# Substitutions in a helical minibinder against a DUF1636 protein

The target was a DUF1636 domain-containing protein from Alphaproteobacteria, and the sequence used may represent just one domain of it. The binding site lay mostly in its C-terminal stretch, a mix of loop, helix and strand. The binder was a 72-residue miniprotein with three helices.

Target sequence: MSLYLQICQSCLPVEDKTLPDDAAFMNLQAALQTAGFEARIVSAPCLGVCSAPTSLTLQSEKRASYIFKDIDLKRDQADIIATCRLYLDSDNGWIEDARECGRLRHLLHAKIPAI

Starting binder: SAEIDRLEREAFRFFGLDDLSPEAQRRVRRLGRREARRALRAAGNPSSPRMRHIIIFHAHIIAAIAELEAQQ

A model of the two together, with the target as the first chain:
């Protein structure tokens, strides 16, 4: 099972960007591993959501893809984990009711059906 | 159209919009439908069902978020 979390900070001022070795990234990766997800966190190029950085893309082979905007990597860790769990439990990654996603329900930018 | 209406219902369920007042729900439906038609035209009126799905659902996301932000 390969879950990809692509994080784009391209439009943030340099001083506001979270570095790859920052505690926020390390804690998120550790929390995903503890929750039992085999997840990869990668930096992504600009996704065109520059008015609402940070963006987070949630993808897996043969599943839907989600782009979220306005992510706060420090505040939103629990909601990101809950969303990942719901995503993996949903047929083809298609979340029908996002109440369990917490704040991420309000941050959706795009929801793209599986191929 | 049936696909615009179906994706509107899916967006309502995703965002939990049935809990809004009837007036707010009407605002979301009106904006979502208008934005879906505008976005389809802007994309050249694609015939691909997948492209249409992505474009229409994004329009309903825009409408839902605009209303939810206005509620704050």
């Amino acid at each position: 099972m390969s879950l990809y979390l692509q994080i784009c900070q391209s439009c943030l001022p340099v001083e506001d960007k979270t570095l790859p070795d920052d505690a926020a990234f390390m804690n998120l990766q550790a929390a995903l591993q503890t929750a039992g997800f085999e997840a990869r966190i990668v930096s992504a190029p600009c996704l065109g959501v520059c008015s609402a950085p940070t963006s987070l893309t949630l993808q897996s082979e043969k599943r839907a893809s989600y782009i979220f905007k306005d992510i706060d990597l420090k505040r939103d860790q629990a909601d990101i984990i809950a969303t990942c769990r719901l995503y993996l439990d949903s047929d083809n990654g298609w979340i029908e009711d996002a109440r369990e996603c917490g704040r991420l329900r309000h941050l959706l930018h795009a929801k793209i059906p599986a191929i | 159209s049936a696909e615009i209406d179906r994706l509107e219902r899916e967006a309502f369920r995703f965002f939990g919009l049935d809990d809004l007042s009837p007036e707010a729900q009407r605002r979301v439906r009106r904006l979502g439908r208008r934005e879906a038609r505008r976005a389809l035209r802007a994309a050249g009126n694609p015939s691909s069902p997948r492209m249409r799905h992505i474009i229409i659902f994004h329009a309903h996301i825009i409408a839902a978020i605009a209303e939810l932000e206005a509620q704050q």

Every structure and binding effect described here was computed, not measured.

In the starting model, binder helix 1 placed R13, F14 and F15 against the target around I95 to A98, R105 and L108. Helix 3 ran along the target from its C-terminal tail to H106. Each mutant was compared with the parent sequence, meaning the best design up to that point.

## Helix 3 and the target's tail

H53N made the binder a poorer predicted partner for the target. H53 in helix 3 had rested against target W94 and P113, whereas asparagine held no lasting contact. Elsewhere, binder R13 gained a salt bridge with target E96, but R50 lost its packing against target I115, and I65 its packing against target H106. A flat ring probably suited the tryptophan and proline surfaces better than a small amide did.

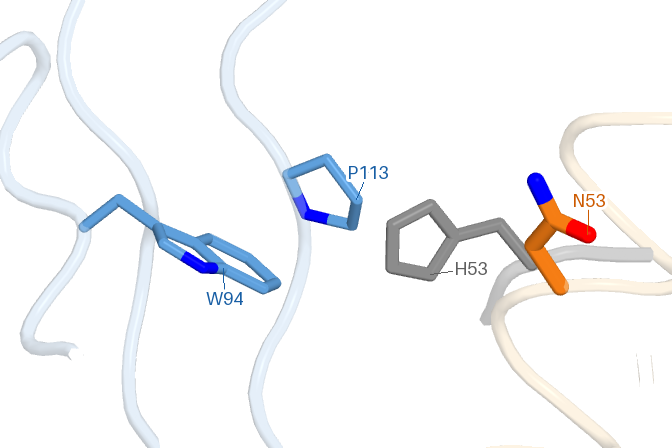
H53N beside target W94 and P113, with the old side chain in gray, the new one in orange and target residues in blue. These views use one predicted model apiece and draw its polar contacts as dashes; the text counts only contacts that most of the models share.

I54R was predicted to be strongly deleterious. One residue further along the helix, I54 had made nonpolar contacts with target I112 and P113. With arginine there, the complex could not be modelled reliably. The likely problem was a long, charged side chain pressed against a hydrophobic surface.

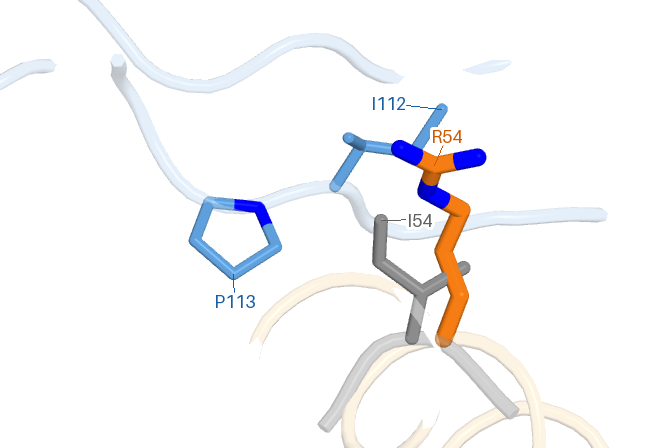
I54R with target I112 and P113.

## Helix 1 and the loop after it

With F14I, the modelled interaction got much weaker. F14 had nestled among target Y66, I95, A98, L108 and K111, while its backbone hydrogen-bonded to the backbone of target E96 and A98. No trustworthy binding arrangement emerged for the mutant. Isoleucine is also hydrophobic, but it is smaller and branches close to the backbone, so it presumably could not fill the space the ring had occupied.

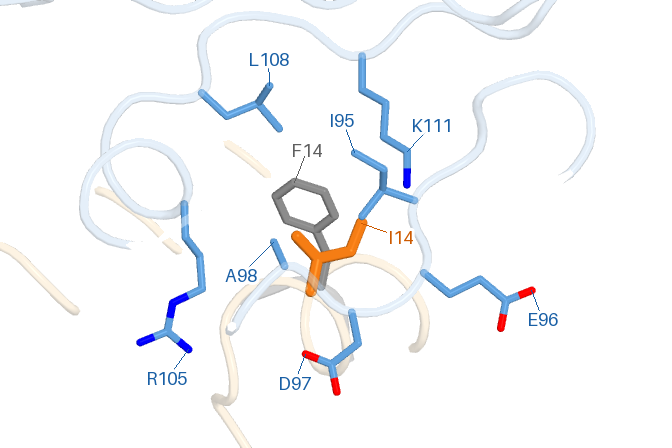
F14I laid onto the earlier design's pose, among target residues including I95, A98, L108 and K111.

G16N was predicted to be neutral. The glycine, in the loop after helix 1, had only grazed target R105. Asparagine hydrogen-bonded to target D97 and R105 and lay against R99 and R105. Polar groups give up bonds to water when they pair up, which may explain why these new contacts brought no net gain. The starting design remained the parent sequence.

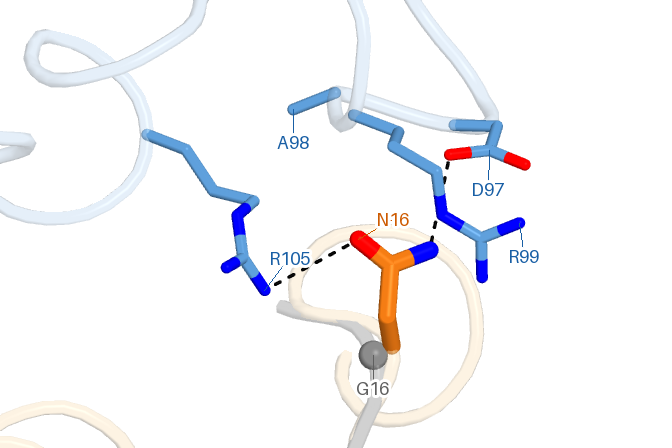
G16N near target D97, A98, R99 and R105.

## Around target H106, K69 and L108

L68F came out ahead in the prediction. Near the end of helix 3, both the old leucine and the new phenylalanine leaned on target H106, so the contacts alone did not explain the gain. A plausible reading is that an aromatic ring offered the histidine a broader, flatter surface. This mutant became the parent sequence.

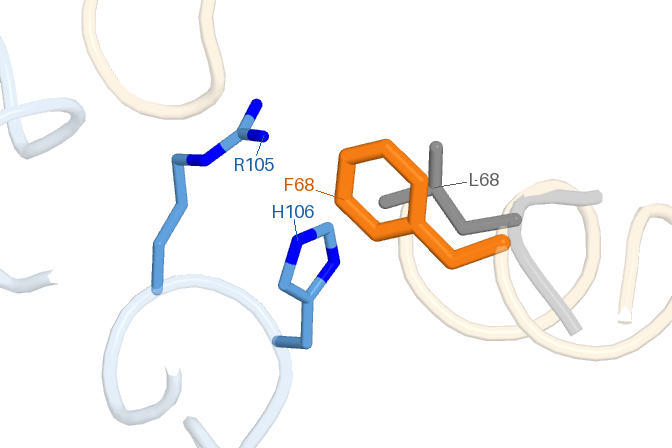
L68F with target R105 and H106.

E69R, next door, was predicted to destabilize the complex severely. Binder E69 had formed a salt bridge with target K69 (the shared number is a coincidence). The arginine mutant could not be placed on the target with any certainty. Reversing the charge probably turned an attraction to that lysine into a repulsion.

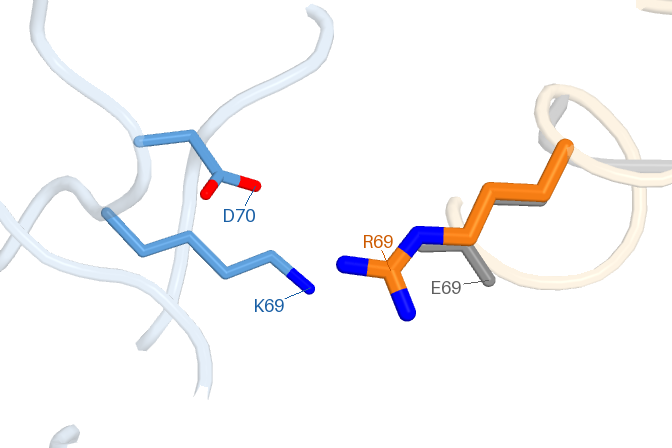
E69R laid onto the earlier design's pose, near target K69 and D70.

I65A left the modelled interaction about as strong as before. I65 had touched target H106 from the turn of helix before F68, and alanine kept no persistent contact. That packing seemed dispensable, at least with F68 covering the same histidine. The parent sequence kept its isoleucine.

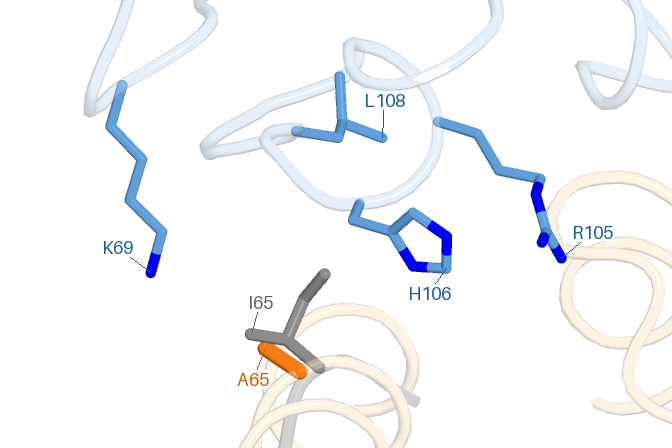
I65A with target K69, R105, H106 and L108.

F14I, now made in the parent sequence carrying L68F, came out far behind in the prediction. F14 had held the same pocket around target I95, A98 and L108, with the same backbone hydrogen bonds, and the mutant again gave no dependable model of the complex. The gain at the end of helix 3 evidently could not make up for losing this ring.

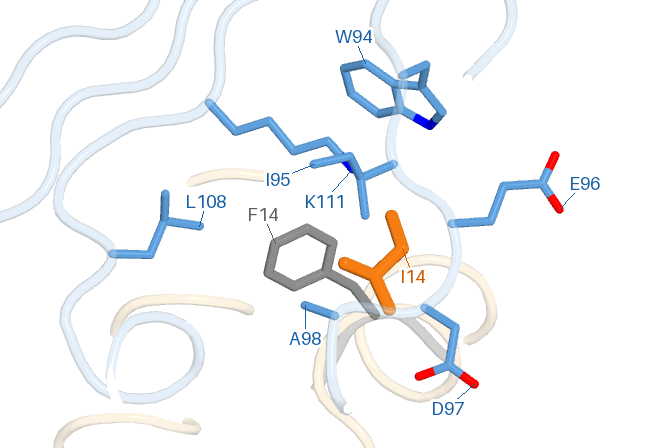
F14I laid onto the earlier design's pose, surrounded by target residues including I95, E96, A98, L108 and K111.

F68T weakened the modelled interaction. Threonine only brushed target H106, where phenylalanine had sat firmly. Contacts also shifted far from the substitution. Binder E10 gained a hydrogen bond to target W94, and the backbone hydrogen bond to target R105 passed from F15 to F14. F14 lost contact with target Y66, and binder D19 lost a salt bridge with target R99. Together with L68F, this suggested that position 68 benefited from a large nonpolar face against the histidine.

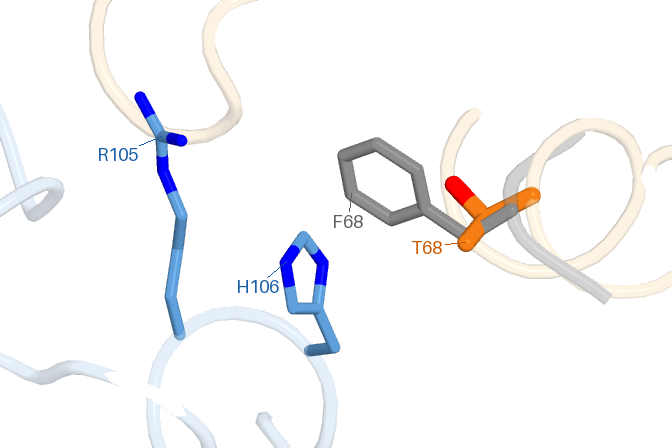
F68T next to target R105 and H106.

## Around target H109, K69 and R105

H58K gave a better predicted binder. H58, in the middle of helix 3, had hydrogen-bonded to the backbone of target H109. Lysine kept that bond, added a further hydrogen bond to H109 and also lay against it. Its length and flexibility probably let the amino group reach its partners while the carbon chain supplied packing. The substitution was carried forward, so the parent sequence now held both L68F and H58K.

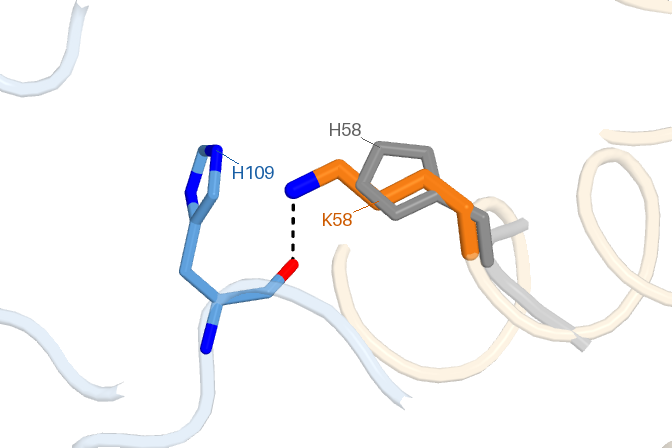
H58K with target H109.

In this new background, E69R was predicted to be highly deleterious. Binder E69 had been only in marginal contact with target K69 this time, yet arginine again left the complex without a credible model. A lost salt bridge was therefore unlikely to be the whole explanation. Placing a bulky positive group near the lysine would account for both results, though the contacts could not confirm it.

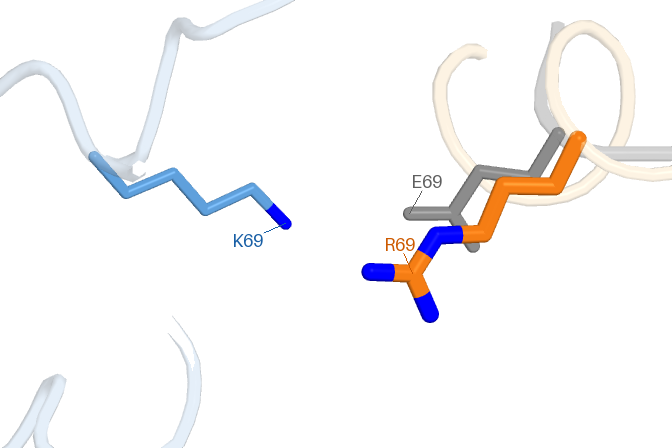
E69R laid onto the earlier design's pose, beside target K69.

F15D yielded a much poorer predicted binder. F15 in helix 1 had lain against target R105 and L108, and its backbone had hydrogen-bonded to R105. An aspartate might seem a natural partner for arginine, but the mutant settled into no convincing position on the target. The ring had probably served as a broad cover for the arginine and leucine side chains, a job a short carboxylate could not do.

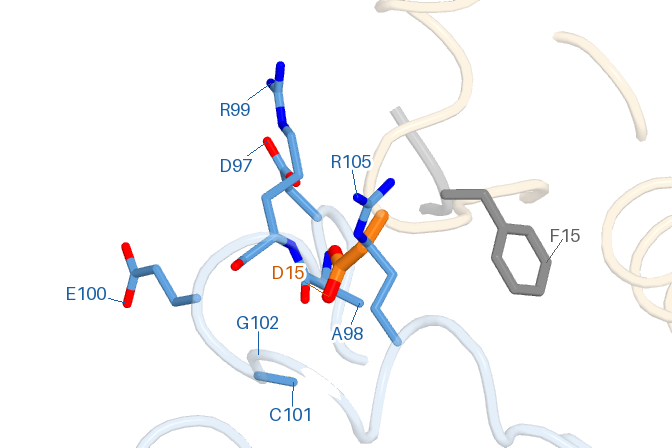
F15D laid onto the earlier design's pose, near target D97 to G102 and R105.

## The binder's periphery and the helix 1 face

A63V had essentially no effect on predicted binding. Neither alanine nor valine at this helix 3 position stayed in contact with the target. A salt bridge appeared between binder R13 and target E96, as it had with H53N, but in neither case did it come with an improvement.

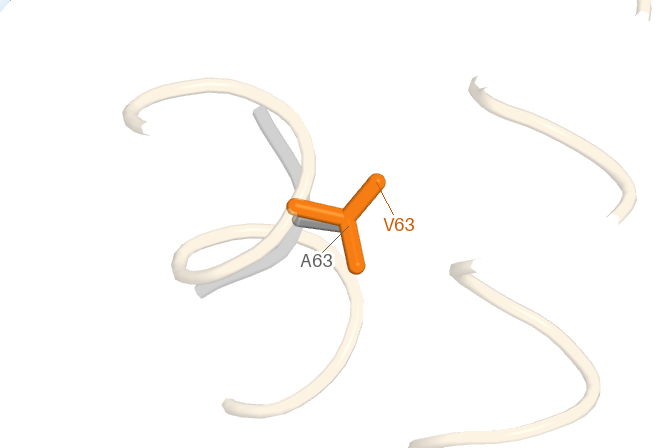
A63V, with no target residue close enough to be drawn.

L7I came out level with the parent sequence in the prediction. This helix 1 position made no regular contact with the target before or after, and the binder apparently tolerated trading one aliphatic side chain for its isomer.

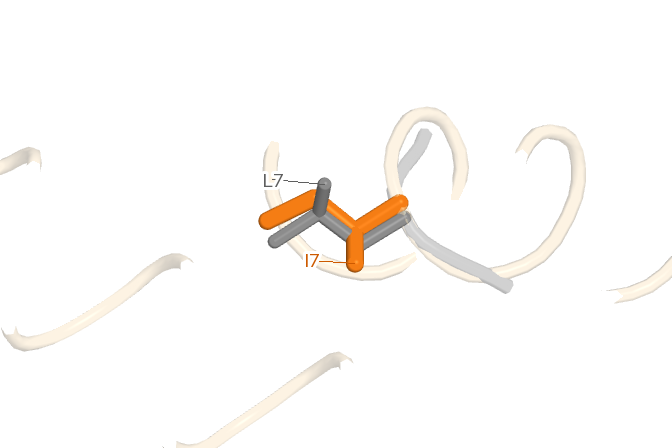
L7I, with no target residue near enough to appear.

F14L was predicted to destabilize the complex by a wide margin. The binder adopted a different pose, and L14 left the pocket around target I95, A98 and L108 to make only glancing contacts with target A31, T34, A35 and R85. Leucine lacks isoleucine's branch next to the backbone, so that branch could not be the common cause. The pocket more likely needed the size and flat shape of phenylalanine.

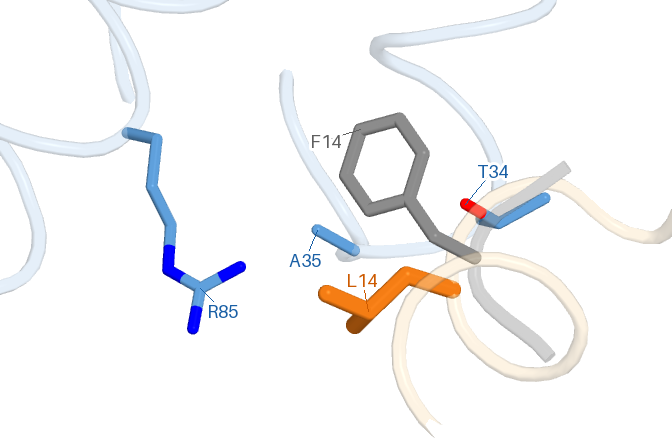
F14L with the old binder laid onto the new pose, near target T34, A35 and R85.

For A24V, the modelled interaction was largely unchanged. Position 24 sat in helix 2, and neither residue engaged the target, so the extra bulk had no evident part to play.

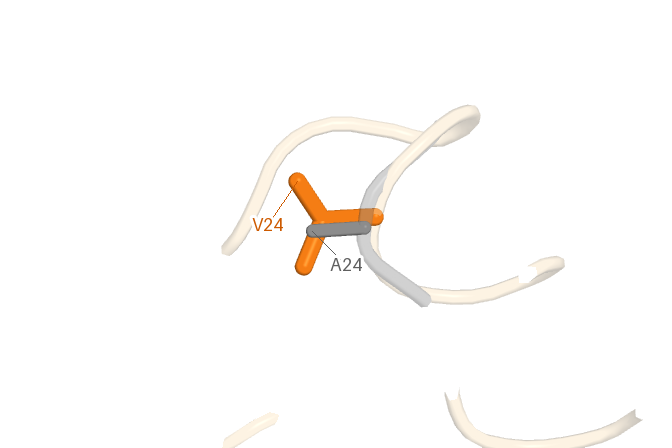
A24V, with no target residue within drawing range.

E10D neither stabilized nor destabilized the predicted complex appreciably. E10 in helix 1 had just skimmed target W94, and the shorter aspartate lost even that. So faint a contact had probably contributed little.

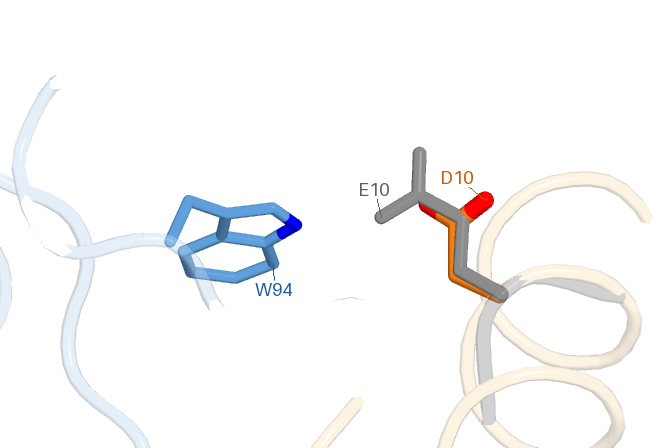
E10D near target W94.

## Helix 3 between target H106 and K69

I65E was neutral in the prediction. The isoleucine's packing against target H106 gave way to a salt bridge between glutamate and target K69. Since alanine had also been tolerated here, the simplest reading was that neither contact mattered much. The parent sequence stayed as it was.

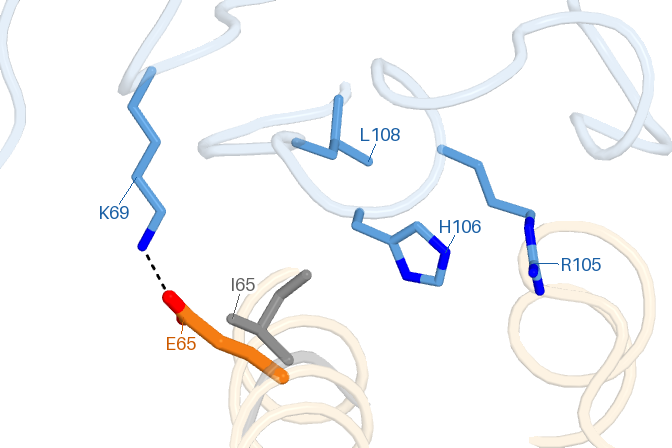
I65E among target K69, R105, H106 and L108.

## The interface as a whole

The best design carried two substitutions, H58K and L68F. It was a far better predicted binder than the starting design, and its interface was modelled with confidence.

Final binder: SAEIDRLEREAFRFFGLDDLSPEAQRRVRRLGRREARRALRAAGNPSSPRMRHIIIFKAHIIAAIAEFEAQQ

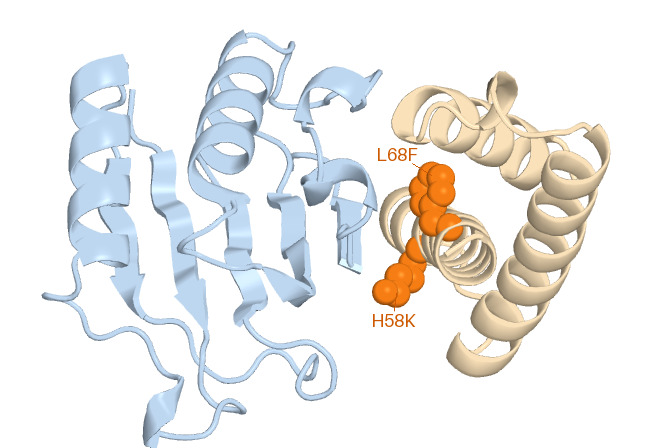
The whole final complex, with the target in pale blue, the binder in pale orange and the side chains that differ from the start as orange spheres.

On helix 1, the predictions favored phenylalanine at two adjacent positions: F14 in the pocket formed by target Y66, I95, A98, L108 and K111, and F15 against target R105 and L108. On helix 3, they favored hydrophobic I54 against target I112 and P113, the ring of H53 against W94 and P113, a long hydrogen-bond donor such as K58 at H109, and aromatic F68 on H106. Binder R50, F57 and I61 also lined the interface and D19 paired with target R99, but none of these was varied.

Binder positions 7, 10, 16, 24, 63 and 65 tolerated the substitutions tried, and added hydrogen bonds or salt bridges there brought no predicted benefit. The predictions argued against small polar residues at 53 and 68, and most strongly against aliphatic replacements for F14, charged side chains on the nonpolar contacts at 15 and 54, and arginine at 69 facing the target's lysine.